The binder covers a surface of an AraC effector-binding domain-containing protein formed by two stretches of chain, one rich in hydrophobic residues, glycine and proline, the other more polar and charged. All structures and binding outcomes here are computed predictions, not laboratory measurements.

Target sequence: MKSKEIQTNVEVKELPEMHVAYVRHIGPYKGDTELFGRLFGKLMKWAGPRGLLQFPETKVLALYYDDPDVTDESKLRVDASITVPADTPVDGEIGKTTIPGGKYAIAHFELAANQYEGAWSAVFGGWLPESGYQPDDGPCYEIYLNDPKEHPEGKHIVDICVPVKPL

Starting design, a three-helix minibinder of 67 residues: SGAQAARIDELRQQLEALMAAQDLKGFNKVLTELFQFVDKNGLFTPENDKLLSDNIRAWMWIAMTQQ

In silico complex, binder last:
């Protein structure tokens, strides 16, 4: 039962809107680390020379728009993203969108690489049904807080963020 | 070229020093310079891609542990 007892620490906060530049993938993505490397690689190669990588203010995140239980796998969207100033110009393969401000459930996790699905399930199947909230419109996202190679135990430190509204 | 590799190594060493000193403004400036140098000279090789990626992710770790 240890895999079902992923520790969940969830806070509900009002967050401001965020502007992101992104590279979109349409299609299967589950477990495809090479895909994510390519997406973020393209994004960083665009952003870096433009001086858009301003840490720690710049956040690195993946946006998810579609429920994989409902949406055909060939149509799933994921946006590999960084936060940018609102007026940042974009072109070519790089898109820009705004993540709405509002109320979010923010779940903090320290995960082994194979625990992401369990973490999402702990939020949607574990925490959310007992929370007094329901999902709101807008993308869900993962905010990446570390490089796992730098973590003593190789753990991924991530926030899973779900827009929510009261029941 | 060798001169290009030496310049990249110099910038890498500057990033390491700025990270160790926790100089955020200096780090962001030198990271931009490295990206610009690599981009201008067509040097997005697998080795340089890894170097750039490693520096971005190493800073994310330090920022997290200080918050």
């Amino acid at each position: 039962m240890k895999s079902k007892e992923i520790q969940t620490n969830v806070e509900v906060k009002e967050l401001p809107e965020m502007h992101v530049a992104y590279v979109r993938h349409i299609g299967p993505y589950k477990g495809d680390t090479e895909l994510f490397g390519r997406l973020f690689g393209k994004l960083m190669k665009w952003a870096g020379p433009r001086g858009l990588l301003q840490f720690p203010e710049t956040k690195v995140l993946a946006l998810y728009y579609d429920d994989p239980d409902v949406t055909d796998e060939s149509k799933l969207r994921v946006d590999a993203s960084i936060t940018v100033p609102a007026d940042t110009p974009v072109d070519g393969e790089i898109g820009k969108t705004t993540i709405p401000g509002g109320k979010y459930a923010i779940a903090h996790f320290e995960l082994a690489a194979n625990q992401y699905e369990g973490a999402w399930s702990a939020v949607f199947g574990g925490w959310l049904p007992e929370s007094g909230y329901q999902p709101d419109d807008g993308p869900c996202y993962e905010i990446y807080l570390n490089d796992p190679k730098e973590h003593p135990e190789g753990k991924h430190i991530v926030d899973i963020c779900v827009p929510v509204k009261p029941l | 070229s060798g001169a290009q590799a030496a310049r990249i190594d110099e910038l890498r060493q500057q990033l390491e020093a700025l990270m160790a000193a926790q100089d955020l403004k200096g780090f962001n400036k030198v990271l931009t310079e490295l990206f610009q140098f690599v981009d201008k000279n067509g040097l997005f090789t697998p080795e340089n891609d890894k170097l750039l990626s490693d520096n971005i992710r190493a800073w994310m770790w330090i920022a997290m542990t200080q918050q």

Each round makes one swap in the binder and compares the variant with the running best, initially the starting design.

Round 1. How does leucine in place of Asn28 rate as a change to binding?

Result: Very harmful, the prediction says. Asn28, on binder helix 2, hydrogen-bonds to the target's Gln54 and Phe55 backbone. Leucine's side chain cannot make these bonds, which may explain why the variant has no reliable docked position.

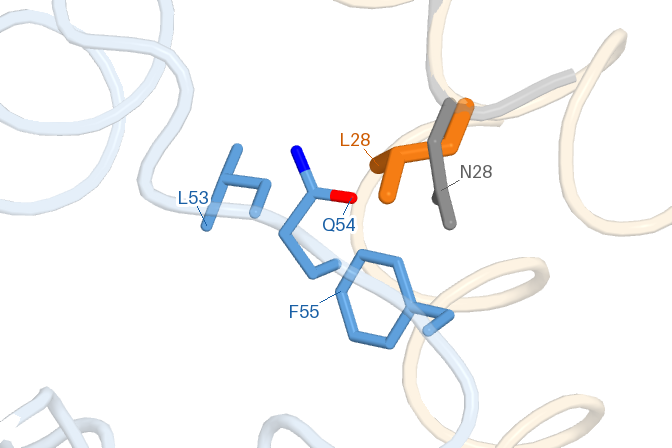
Leucine (orange) in place of Asn28 (gray), overlaid on the earlier pose, with target Leu53, Gln54 and Phe55 (blue). In every panel, a dashed line is a polar contact in that particular model; the text goes by what most predictions agree on, which may be fewer bonds.

Round 2. Claim: isoleucine in place of Phe35 makes a better binder than the running best. Agree or disagree?

Result: Disagree; predicted binding is far worse. From helix 2, Phe35 lies against target Met44, Gly48, Pro49 and Leu53. The variant cannot be placed with confidence. A smaller, branched side chain probably covers this nonpolar patch less well than a flat ring.

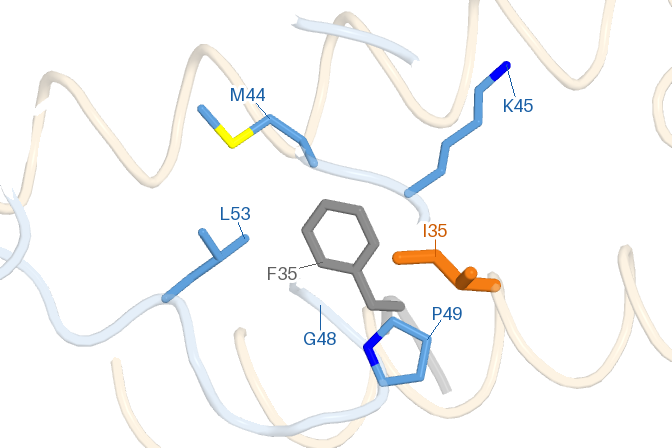
Isoleucine in place of Phe35, with target Met44, Gly48, Pro49 and Leu53.

Round 3. How does asparagine in place of Phe35 affect the thermodynamic favourability of binding?

Result: It is predicted to fall sharply. Again no dependable complex emerges. Small, polar asparagine seems a poor substitute for the ring's hydrophobic packing.

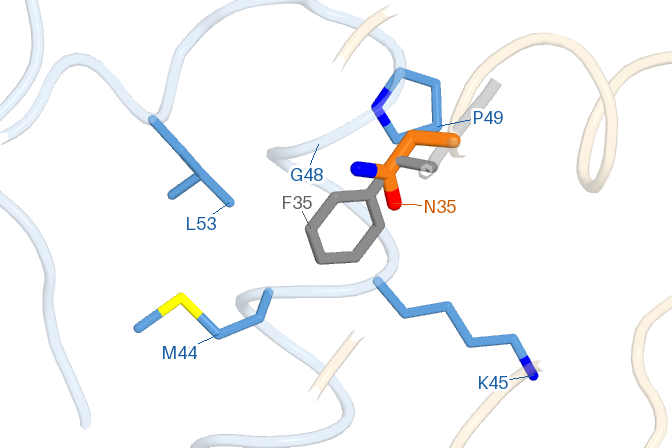
Asparagine in place of Phe35, with target Met44, Gly48, Pro49 and Leu53.

Round 4. What consequence does arginine in place of Met19 have for binding?

Result: Modelled binding becomes stronger, and this variant becomes the running best. Neither side chain at this helix 1 position touches the target consistently. Binder Met60 trades target Val60 for Asn146, but the contacts do not clearly explain the gain.

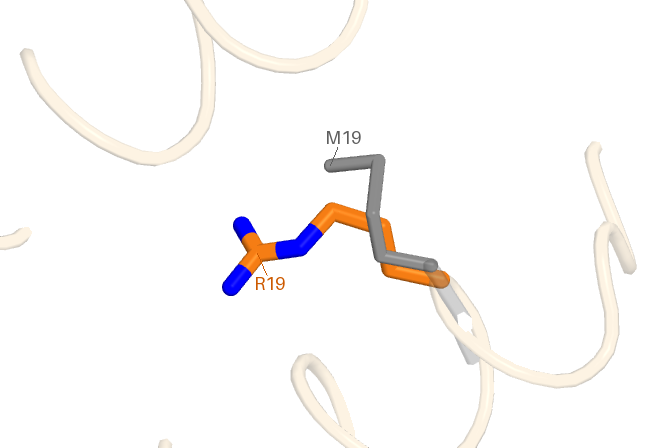
Arginine in place of Met19, with no target residue near enough to show.

Round 5. For binding, is lysine in place of Trp61 an upgrade or a downgrade?

Result: A predicted downgrade. Trp61, on helix 3, rests on target Asn146, whereas lysine only grazes target Glu150. The binder shifts, its Asn28 losing hold of target Gln54 and the Phe55 backbone while its Trp59 gains target Leu53 and Gln54.

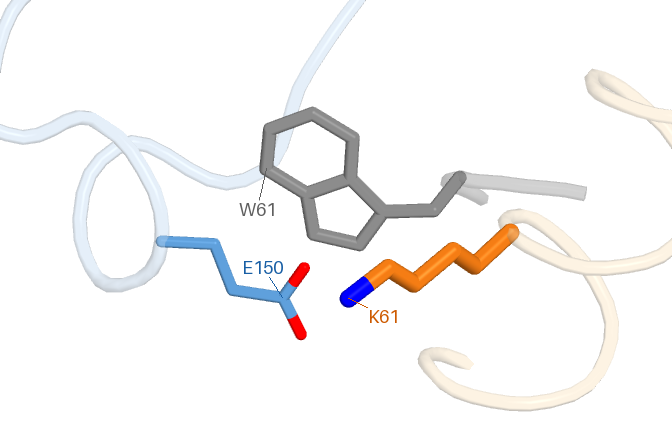
Lysine in place of Trp61, with the old binder overlaid on the new pose and target Glu150 shown.

Round 6. How does serine in place of Trp61 rate as a change to binding?

Result: Most likely neutral, as modelled, so Trp61 stays. Serine contacts target Glu150 instead of Asn146. The large ring therefore seems dispensable, suggesting that lysine's trouble comes from its own length or charge.

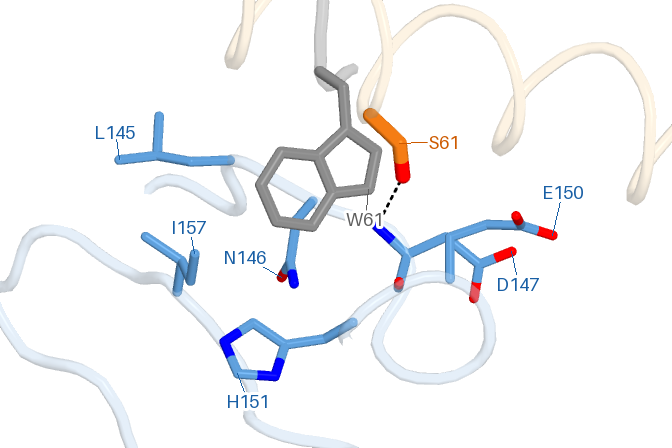
Serine in place of Trp61, with target Asn146, Asp147, Glu150 and His151.

Round 7. Claim: with Arg19 now in the binder, isoleucine in place of Phe35 improves on the running best. Agree or disagree?

Result: Disagree; it is expected to bind far worse. Phenylalanine covers the same patch as before, and isoleucine again leaves the docking uncertain. Arg19 apparently cannot compensate.

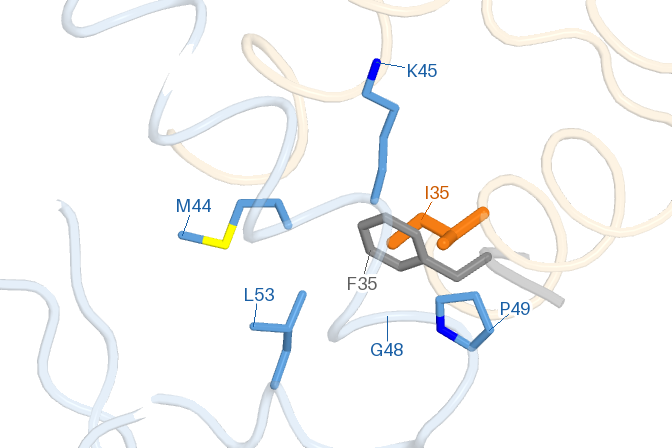
Isoleucine in place of Phe35, beside target Met44, Gly48, Pro49 and Leu53.

Round 8. How does isoleucine in place of Asn28 affect the thermodynamic favourability of binding?

Result: Computed favourability drops steeply. Isoleucine merely brushes target Gln54 and Phe55, and the backbone hydrogen bond disappears. Together with the leucine variant, this suggests that the site needs a polar partner.

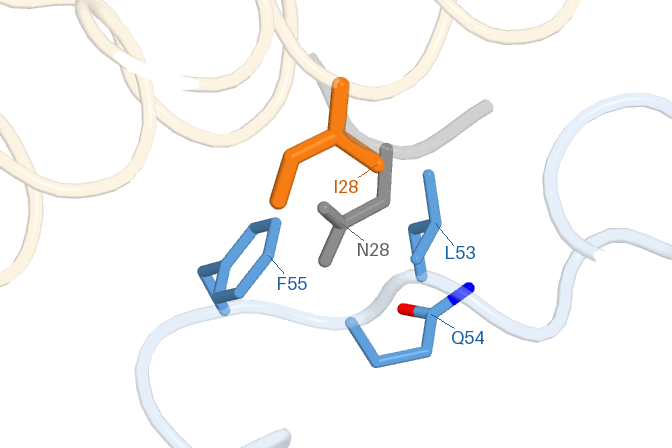
Isoleucine in place of Asn28, with target Leu53, Gln54 and Phe55.

Round 9. What consequence does tyrosine in place of Thr32 have for binding?

Result: Predicted binding becomes much weaker. Thr32, on helix 2, sits against target Gly51. Tyrosine also reaches target Pro49, but binder Gln36 loses its packing and backbone hydrogen bond there. The bulky ring plausibly crowds out its neighbour.

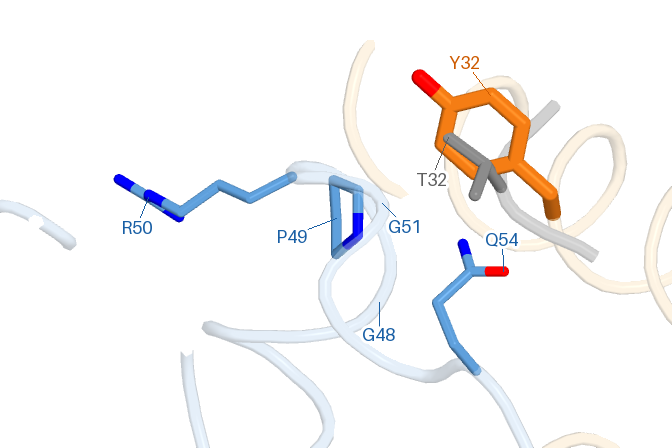
Tyrosine in place of Thr32, with target Pro49, Arg50 and Gly51.

Round 10. Is glutamine in place of Ile56 an upgrade or a downgrade for binding?

Result: A large downgrade in the prediction. Ile56, on helix 3, nestles among target Met44, Leu53 and Phe55. Glutamine loses the Leu53 contact, and burying its polar amide in this oily cluster is probably costly.

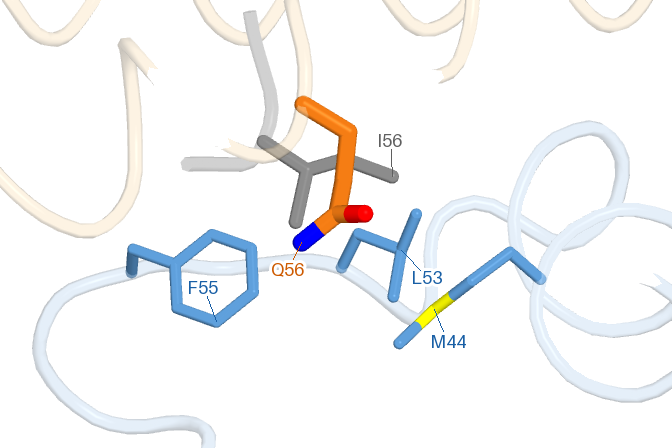
Glutamine in place of Ile56, with target Met44, Leu53 and Phe55.

Round 11. How does isoleucine in place of Met64 rate as a change to binding?

Result: Harmful, as computed. Met64, late in helix 3, spans target Leu145 and Ile157. Isoleucine keeps only Leu145, and binder Met60 loses target Leu145 and Asn146. Both side chains are hydrophobic, so methionine's reach and flexibility may make the difference.

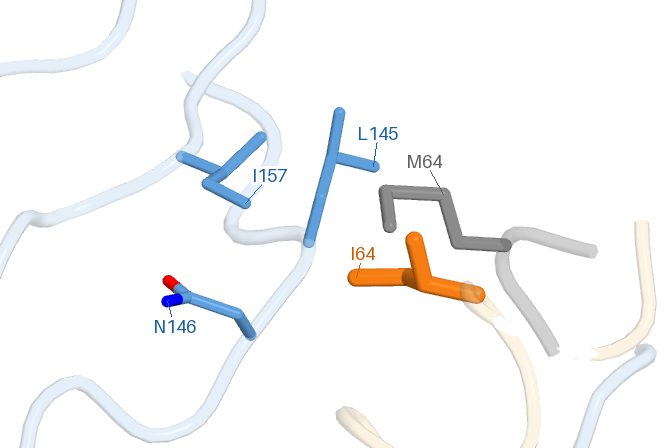
Isoleucine in place of Met64, with target Leu145, Asn146 and Ile157.

Round 12. Claim: isoleucine in place of Asp39 makes a better binder than the running best. Agree or disagree?

Result: Disagree; modelled binding is far worse. Either residue at this helix 2 position touches target Pro49, while binder Met60 exchanges target Leu145 and Asn146 for Val60. These changes leave so large a loss unexplained.

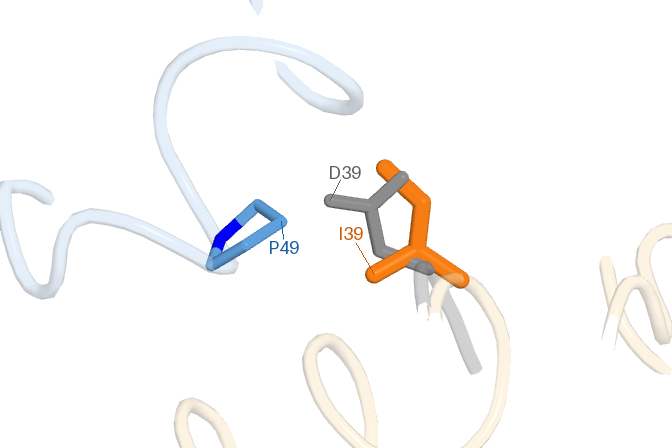
Isoleucine in place of Asp39, with target Pro49.

Round 13. How does valine in place of Phe35 affect the thermodynamic favourability of binding?

Result: It is expected to go far down. No trustworthy bound arrangement is found. Valine, smaller even than isoleucine, presumably cannot span the patch that the ring covers.

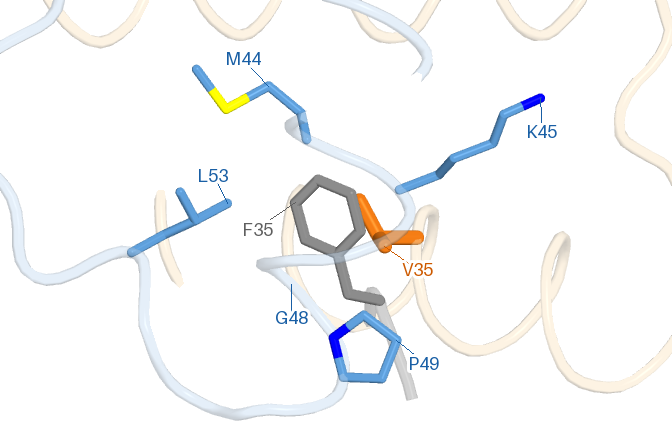
Valine in place of Phe35, with target Met44, Gly48, Pro49 and Leu53.

Round 14. What consequence does alanine in place of Trp59 have for binding?

Result: Predicted binding becomes much stronger, and the swap joins Arg19 in the running best. On helix 3, alanine keeps tryptophan's contact with target Phe55. Binder Leu24 and Met60 now meet Phe55 too, giving up target Pro56 and Leu145 respectively. Binder Thr32 leaves target Gly51, and binder Arg19 gains a salt bridge to target Glu150. Removing bulk may let the helices settle more snugly.

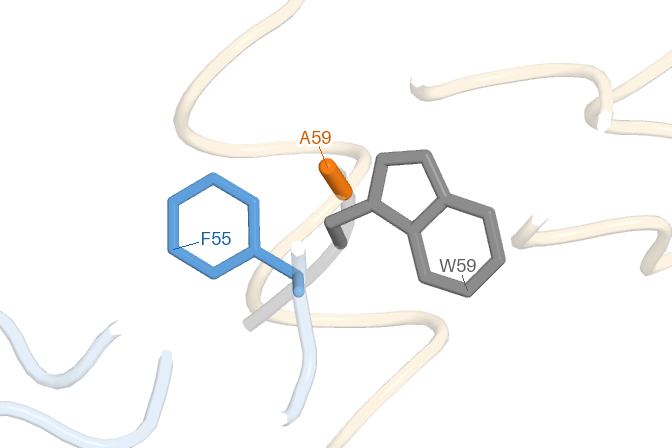
Alanine in place of Trp59, with target Phe55.

Round 15. For binding, is glycine in place of Arg57 an upgrade or a downgrade?

Result: A computed upgrade, and it is carried forward. Arg57, on helix 3, touches target Asp147 but lies near the positive target Lys149. Glycine scarcely reaches target Asp147 and Glu150. Binder Lys50 also ceases to sit near Lys149, so reduced repulsion is a likely cause. Binder Met60 and Trp61 gain target Asn146 and Pro152 respectively.

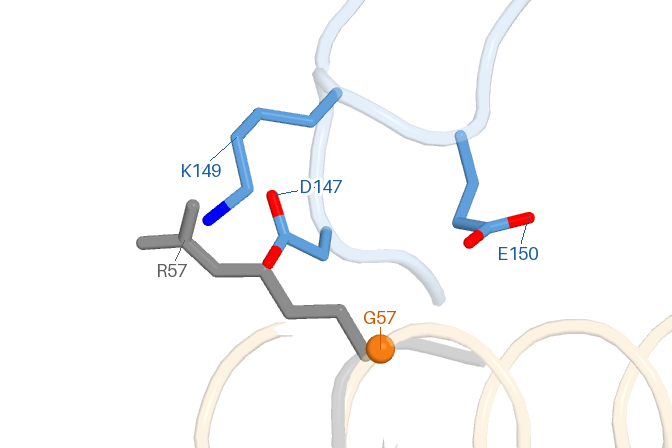
Glycine in place of Arg57, with target Asp147, Lys149 and Glu150.

Round 16. How does aspartate in place of Phe35 rate as a change to binding?

Result: Harmful, by prediction. Aspartate retains target Gly48 and Pro49 but loses hydrophobic Met44 and Leu53, which probably suit a short, charged side chain poorly. The loss is milder than for other swaps here, perhaps because the rest of the binder has changed.

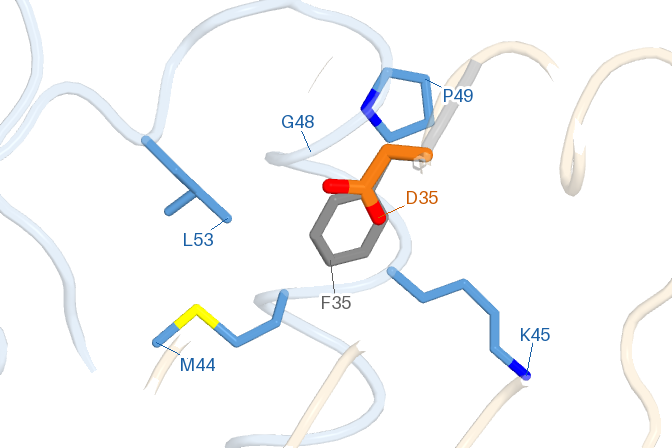
Aspartate in place of Phe35, with target Met44, Gly48, Pro49 and Leu53.

The best variant overall carries arginine in place of Met19, glycine in place of Arg57 and alanine in place of Trp59. Its interface is modelled with confidence, and its predicted binding ranks far above that of the starting design.

Its sequence: SGAQAARIDELRQQLEALRAAQDLKGFNKVLTELFQFVDKNGLFTPENDKLLSDNIGAAMWIAMTQQ

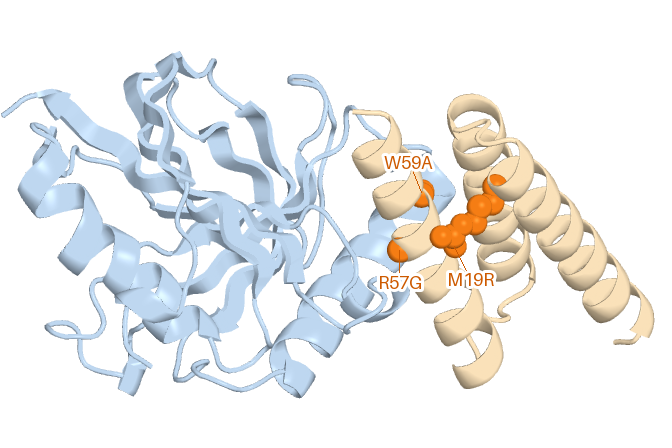
The whole final complex, with the target pale blue, the binder pale orange and side chains that differ from the start as orange spheres.

Against this target, the predictions favour an aromatic ring at binder position 35 and a hydrophobic side chain at 56, together covering target Met44 and Leu53. They favour asparagine at 28 to bond with the target's Phe55 backbone, and long, flexible methionine at 64 to reach target Ile157. Aspartate is preferred to isoleucine at 39, for unclear reasons, while 61 accepts tryptophan or serine.

Small residues are favoured at binder positions 57 and 59, as is arginine at 19, which can pair with target Glu150. The features to avoid appear to be bulk at 32 and 59, a nonpolar residue at 28, polarity at 35 or 56, branched substitutes for the ring at 35, lysine at 61, and positive charge beside target Lys149.